# Nanobody mutants at an interface with clostridial dodecin

Target, dodecin from Clostridia: MDIEKHLIITGTSETSWKDAITKTITEASKTIDYISGIKILEQRAKIDGNKISEYFVDLDLTFLIDLNRKDDK

Starting nanobody (VHH), numbered sequentially along the chain: QVQLQESGGGLVQPGGSLRLSCAASGFTGVSLAMSWVRQAPGEGREWVSSIGYNTGNHEYADSVKGRFTIARDNVKNTLYLLMDSLKSDDTAVYYCAKEEFDTETLEFKWYWGQGTQVTVSS

This is the structural model for those sequences.
């Protein structure tokens, strides 16, 4: 049985929420080997003047801890 | 248009060695992991080894530890499996697999090659 772990992180972008997600996955992949899923918890934006100046996304990242699950039990 | 192409399989005697290759092309998402998975006749698929695309960390199934080595060449975009001390139990079709995050659909996807046959017999 594989064990899922979750990491709650906030990603940001000056461009879009998709970019915030993509950058967050890319950065997380530098230290987490096997990211297997995301859940978008919240999308937020900072408004400056008459436009969005920054996009925020709160993510729940899923990754597996033991890919070689023990089947000898 | 994405493609994974395995090569390097063949017939080998017990105790012998093989190097499998998997050339990857056409991928545009965020690469996360690559793996080798094998399927022996009449059996389900068995995970063999994986490498984190960006970390370079690698893991092995207990059945192959100490005998197999996974490696990746980023310049050639090619995954390798160096197999030493081969046994009859290693006879299987070996598949290359790659995990990507699709930036358009926000989905995690696994892509699979066609497989290359490895046969270990005396």
């Amino acid at each position: 049985m594989d064990i899922e772990k979750h990491l709650i992180i906030t990603g940001t972008s000056e461009t879009s929420w998709k970019d915030a997600i993509t950058k967050t996955i890319t950065e997380a992949s530098k230290t987490i080997d096997y990211i297997s899923g995301i859940k978008i918890l919240e999308q937020r934006a900072k408004i400056d003047g008459n436009k969005i100046s920054e996009y925020f996304v709160d993510l729940d990242l899923t990754f597996l801890i033991d890919l070689n699950r023990k089947d000898d039990k | 248009q994405v493609q994974l192409q395995e090569s390097g399989g063949g017939l080998v005697q017990p105790g012998g060695s093989l190097r499998l290759s998997c050339a990857a092309s056409g991928f545009t998402g965020v690469s996360l992991a690559m793996s080798w998975v094998r399927q022996a006749p009449g059996e389900g698929r068995e995970w063999v080894s994986s490498i984190g695309y960006n970390t370079g960390n690698h893991e092995y199934a207990d059945s192959v530890k100490g005998r197999f080595t996974i490696a990746r060449d980023n310049v050639k975009n090619t995954l390798y499996l160096l197999m030493d001390s081969l046994k009859s139990d290693d006879t299987a079709v070996y598949y290359c697999a790659k995990e990507e995050f699709d930036t358009e659909t926000l989905e995690f996807k696994w892509y699979w090659g066609q497989g290359t046959q490895v046969t270990v017999s005396s």

All structures and outcomes below reflect how a structure prediction model saw the interface, and none was measured in a laboratory.

## CDR2 and CDR3 against the target helix, loop and strand

The CDR3 mutation L106→I left the score essentially unchanged. Both leucine and isoleucine rested against I21 in a target helix, suggesting that this hydrophobic contact tolerated a shift in side-chain branching. The starting design remained the parent.

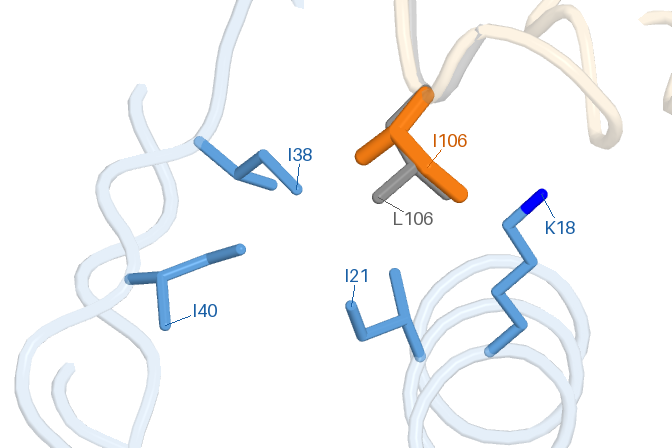
L106→I beside target K18, I21, I38 and I40, with the old side chain in gray, the new one in orange and target residues in blue. Each close-up shows one of several predicted models, with close polar atoms joined by dashes; the text follows the consensus of the predictions, so the two can differ.

Combining T55→V in CDR2 with T103→W in CDR3 produced a large predicted loss. In the parent, T55 lay against target T31 and D33 and hydrogen-bonded to D33, while T103 touched target T22. The mutant could not be placed reliably. Valine lacks threonine's hydroxyl and tryptophan needs much more room, so either mutation could have been responsible.

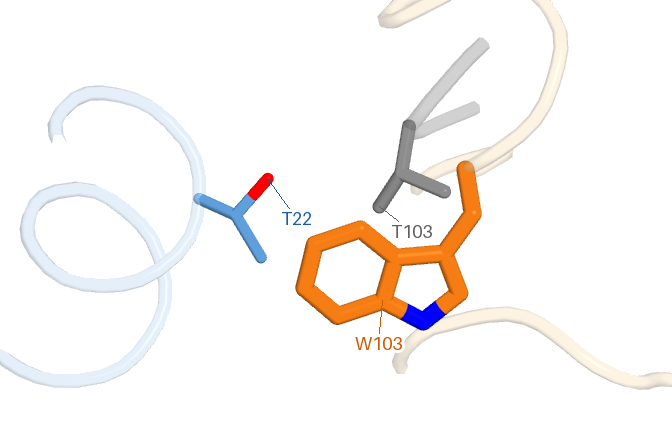
T103→W near target T22, with the mutant laid onto the parent's pose.

The CDR3 mutant F108→H was far inferior by the score. The parent's phenyl ring covered target I35, S36, G37 and I38, where a loop runs into a strand. With histidine, no dependable binding arrangement emerged. Its smaller, more polar ring was probably a poor match for this patch of backbone and aliphatic side chains.

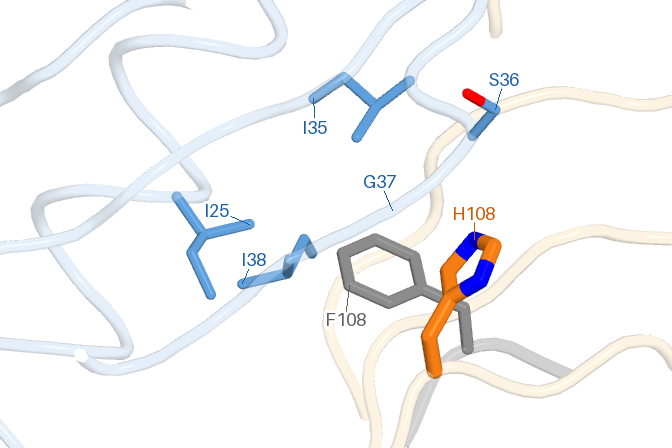
F108→H with target I25, I35, S36, G37 and I38.

A predicted loss followed T55→Y together with E99→D in CDR3. Tyrosine put a bulky ring where threonine had hydrogen-bonded to target D33, and aspartate shortened a side chain that only grazed target I35 and S36. The mutant's position on the target was uncertain, so its contacts could not show which change mattered.

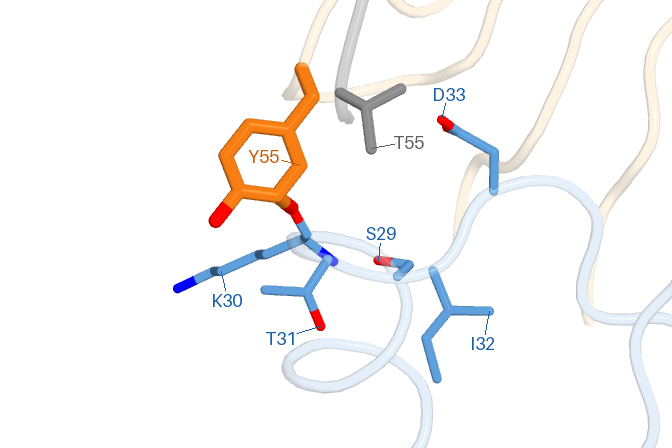
T55→Y with target S29, K30, T31, I32 and D33.

With E104→Y and F108→Q, both in CDR3, the design was inferior by the score. The parent's E104 made a backbone hydrogen bond with target K18, and F108 covered the target stretch from I35 to I38. No reliable complex was obtained for the mutant. Exchanging the phenyl ring for a flexible amide was a plausible cause, although the tyrosine may have contributed.

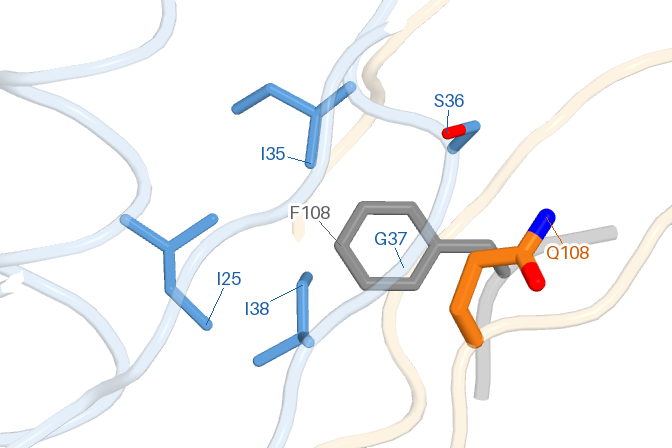
F108→Q alongside target I25, I35, S36, G37 and I38.

## The surface around target Y34

Pairing A33→L in CDR1 with S50→W in CDR2 gave a predicted gain, and this mutant became the parent. Both small residues had contacted only target Y34. Leucine kept that contact and also reached target D33 and L67, while tryptophan settled against those same added partners. Binder E99 and W110 now packed against target Y34, with W110 hydrogen-bonding to it as well. The larger side chains appeared to fill space beside the target loops, but neither could be credited alone.

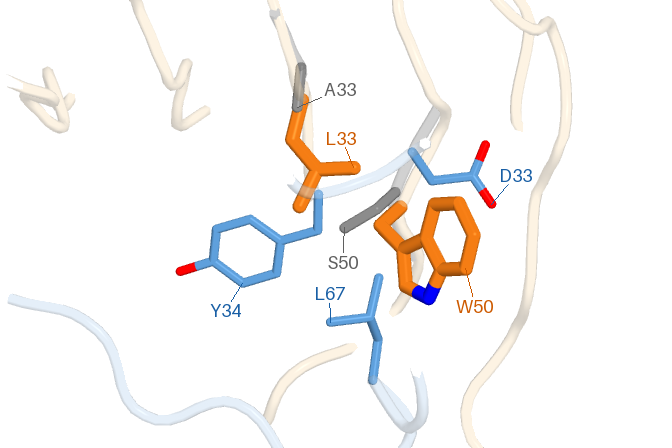
A33→L and S50→W with target D33, Y34 and L67.

The mutant carrying L33→V and L106→M showed a predicted loss. Valine held on to target Y34 but no longer reached D33 or L67, whereas methionine preserved the contacts that L106 made with target K18 and I21 in this parent. Binder V30 picked up target T26. The shorter reach at binder position 33 seemed the likelier cause, though it was not tested separately.

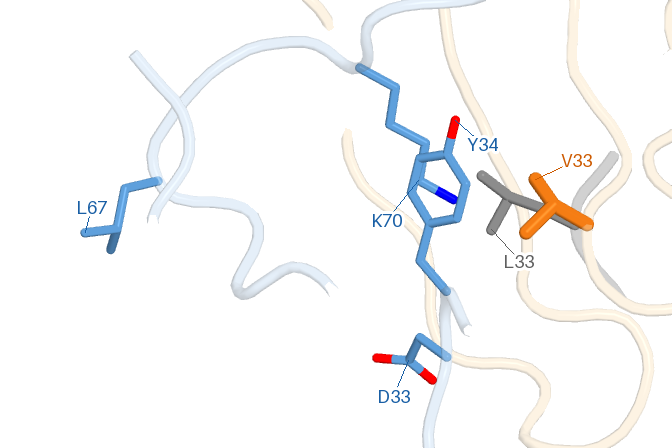
L33→V near target D33, Y34, L67 and K70.

E99→Y alone was superior by the score and was carried forward. Like glutamate, tyrosine lay against target Y34, but it also hydrogen-bonded to the backbone of target I35. Elsewhere, binder V30 gained contact with target T26, and W110 stopped packing against target Y34. Tyrosine probably suited this site because it offered both a ring for the aromatic neighbor and a hydroxyl within reach of the main chain.

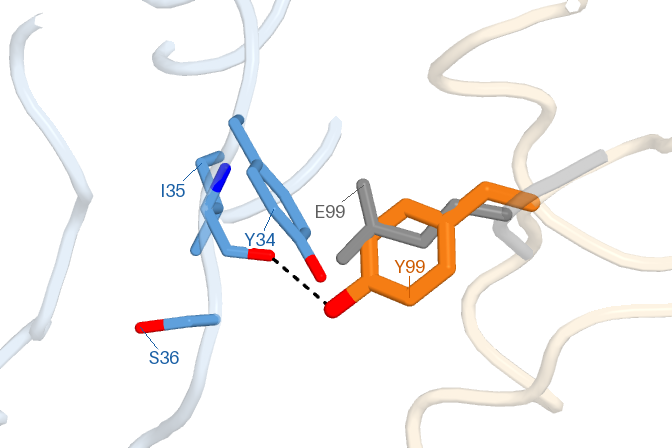
E99→Y with target Y34, I35 and S36.

## Binder position 108 and the target strand

F108→I caused a large predicted loss. In this parent, phenylalanine spanned target I25 in the helix and the stretch from I35 to I38. Isoleucine retained only I35, and binder L33 also came away from target Y34 and L67. Hydrophobicity alone was apparently insufficient, as a branched side chain could not cover the surface that the flat ring had.

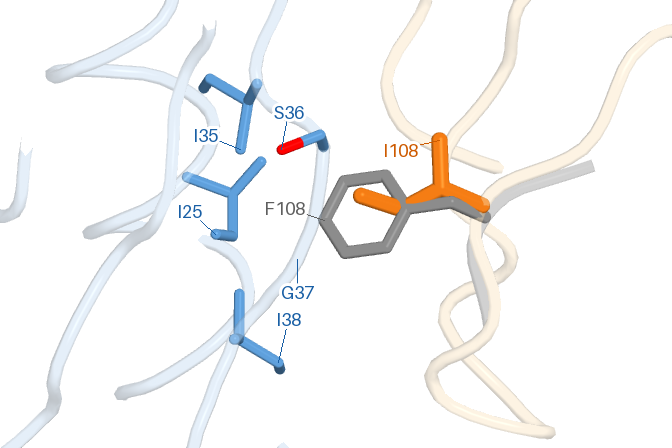
F108→I beside target I25, I35, S36, G37 and I38.

Made in the current parent, F108→H was again far inferior by the score. Histidine stayed over target S36 and G37 but lost I25, I35 and I38, the hydrophobic part of the site. Binder L33 lost target D33 and L67, and E104 exchanged its backbone hydrogen bond with target K18 for a salt bridge. Taken with the isoleucine mutant, this suggested that position 108 needed to be both flat and nonpolar.

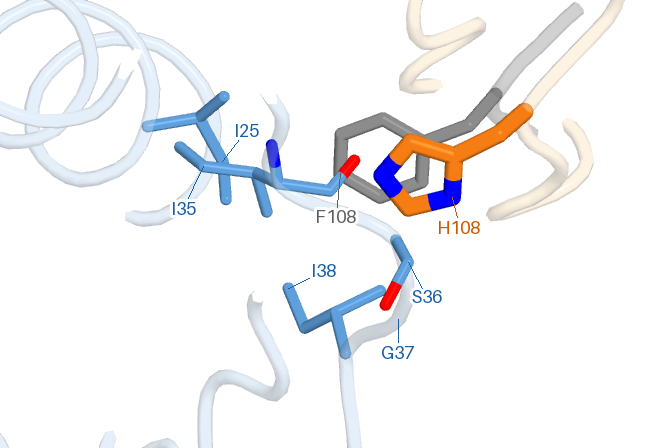
F108→H shown against target I25, I35, S36, G37 and I38.

## Target D33 and the adjoining helix

W50→Q with E59→V, both in CDR2, made no appreciable difference to the score, and the parent was kept. Tryptophan had contacted target D33 and L67, whereas glutamine only brushed target R69. Neither residue at binder position 59 engaged the target steadily, and binder L33 lost target L67. The tryptophan's packing therefore seemed dispensable, unless the valine compensated in some way.

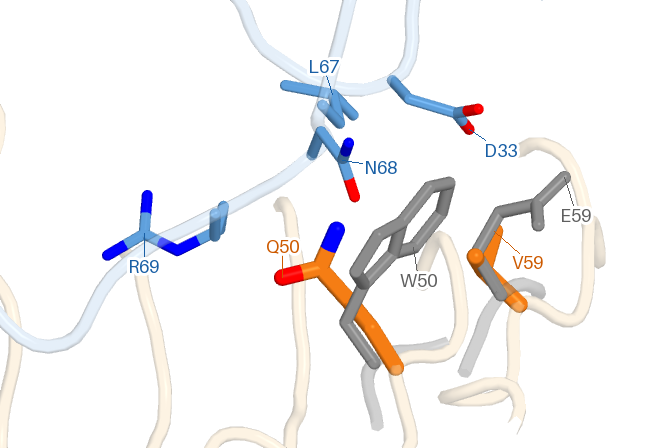
W50→Q and E59→V with target D33, L67, N68 and R69.

Together, V30→T in CDR1 and G52→P in CDR2 brought a large predicted loss. Valine had rested on target T26, while the more polar threonine only skimmed T22 and T26. Proline pressed against target D33, which glycine had scarcely touched, and binder L33, W50 and N57 all lost their packing on that residue. New contacts from N54 to target K30 and from E104 to target K18, the latter a salt bridge, did not compensate. Proline may have crowded the site or distorted CDR2, but its effect was not isolated.

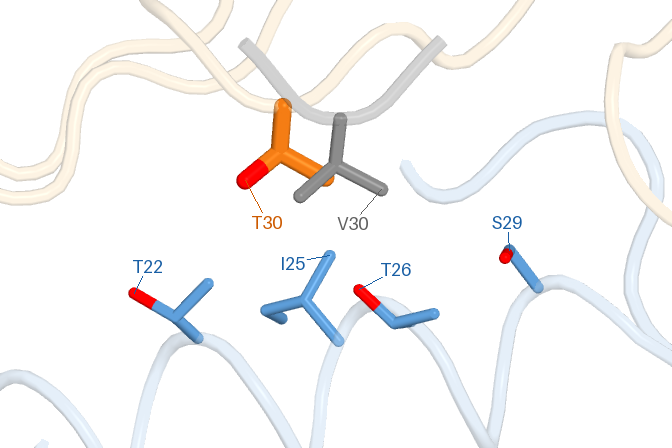
V30→T with target T22, I25, T26 and S29.

The combination of N57→D in CDR2 and F108→M was far inferior by the score, and the nanobody shifted on the target. Asparagine had packed against and hydrogen-bonded to target D33; aspartate instead formed a salt bridge with target K5. Methionine left the phenylalanine's site for target T31, I32 and F63, with a backbone hydrogen bond to T31. Binder L33 lost target D33 and L67, and E104 lost its bond to target K18. Repulsion between the aspartates, removal of the ring, or both could have driven the shift.

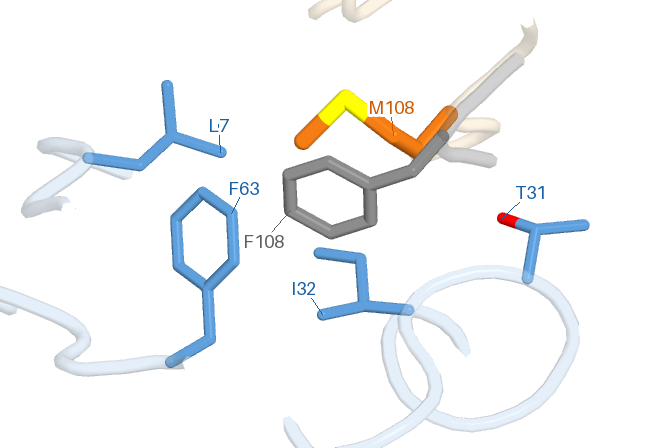
F108→M near target L7, T31, I32 and F63, with the parent laid onto the new pose.

Y99→G and T103→P in CDR3 resulted in a large predicted loss. Glycine gave up tyrosine's packing on target Y34 and its hydrogen bond to the I35 backbone, while proline still touched target T22 as threonine had. Binder L33 lost target D33 and L67, although W47 gained target L67 and W110 gained target Y34. The contacts pointed toward the missing tyrosine, but either mutation could also have altered the loop's shape.

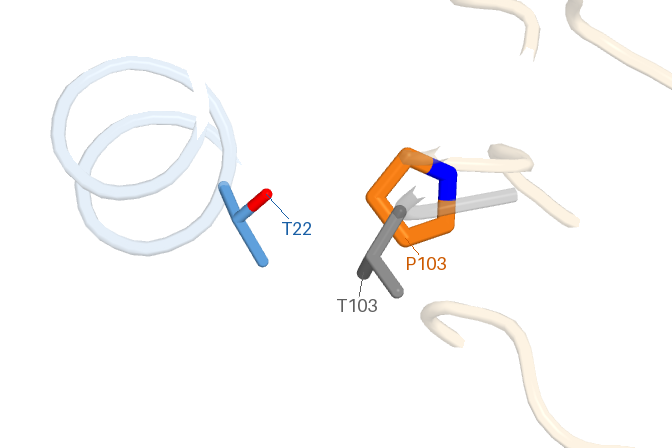
T103→P beside target T22.

## Target L67, the CDR1 edge and the strand

The mutant with W50→S and the CDR3 mutation T105→D was superior by the score and became the parent. Serine, the starting residue at position 50, gave up tryptophan's contact with target D33 but stayed against L67 and hydrogen-bonded to its backbone. Binder W47 and E59 also closed onto target L67, and V30 reached target I25, while L33 lost target D33. Position 105 had no steady contact before or after. A small polar residue may have let the target loop approach more closely, though an indirect effect of the aspartate could not be excluded.

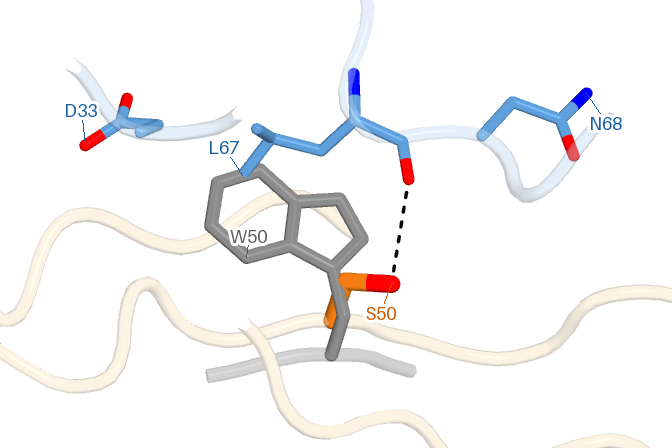
W50→S with target D33, L67 and N68.

In CDR1, S31→G led to a predicted loss. Serine had made no persistent target contact, and glycine only grazed target S29. Farther away, framework R45 came near the like-charged target K73, and binder W112 met target D71. The local contacts did not explain the result; greater flexibility in CDR1 was one possibility.

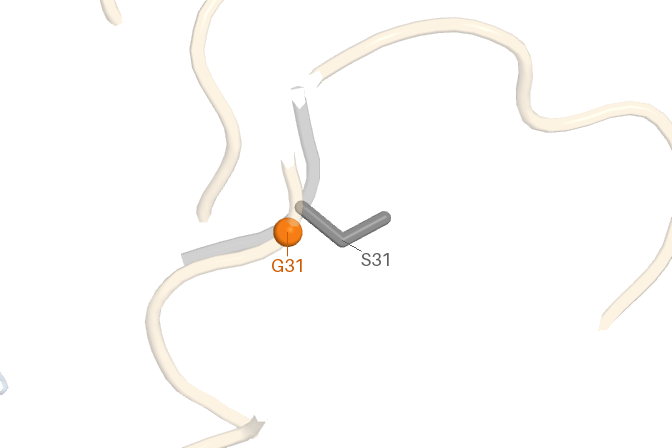
S31→G, with no target residue close enough to be drawn.

F108→Y was far inferior by the score. Tyrosine kept the ring's contacts with target I35, S36, G37 and I38 and added a hydrogen bond to the G37 backbone, while binder S50 lost its packing on target L67. These changes did not account for so large a loss. The hydroxyl may have been costly to bury or accommodate even with a bonding partner.

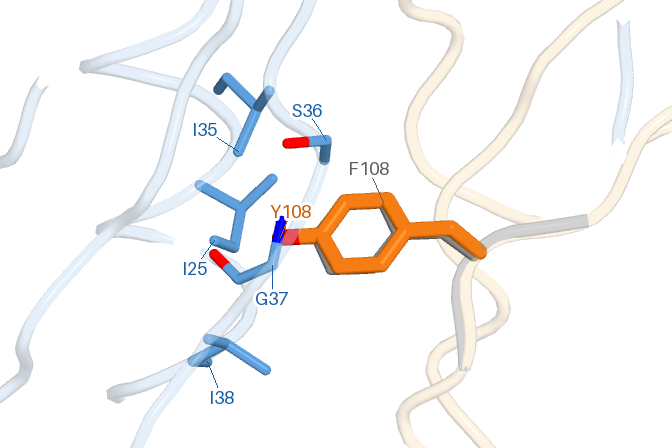
F108→Y with target I25, I35, S36, G37 and I38.

## The interface as a whole

The best design carried A33→L, E99→Y and T105→D, with serine back at position 50. It was far superior to the start by the score, and its interface was predicted with confidence.

Its sequence was: QVQLQESGGGLVQPGGSLRLSCAASGFTGVSLLMSWVRQAPGEGREWVSSIGYNTGNHEYADSVKGRFTIARDNVKNTLYLLMDSLKSDDTAVYYCAKYEFDTEDLEFKWYWGQGTQVTVSS

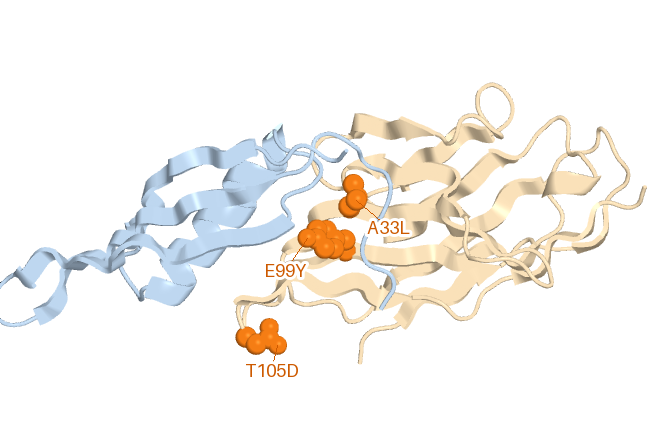
The whole final complex, with the target in pale blue, the binder in pale orange and side chains that differ from the start as orange spheres.

The predictions most clearly favored phenylalanine at binder position 108, lying across target I35 to I38. Beside it, binder F101, which was never varied, covered target I21, I25 and I38, and position 106 accepted leucine or isoleucine against target I21. At target Y34, they favored tyrosine at binder position 99, combining ring packing with a hydrogen bond to the target I35 backbone.

On the weaker evidence of paired mutations, they favored leucine at binder position 33, valine at 30 against the helix, and the neutral hydrogen-bonding residues T55 and N57 around target D33. Position 50 did not need bulk, since serine there could bond to the backbone of target L67.

The predictions disfavored histidine, isoleucine and even tyrosine at binder position 108, as well as glycine at 31. Mutants that included proline at 52, an acid at 57, glycine at 99 or a replacement for T55 also fared poorly. Overall, the favored binder laid a flat, nonpolar ring over the target strand and met the neighboring loops with close packing and uncharged hydrogen-bond partners.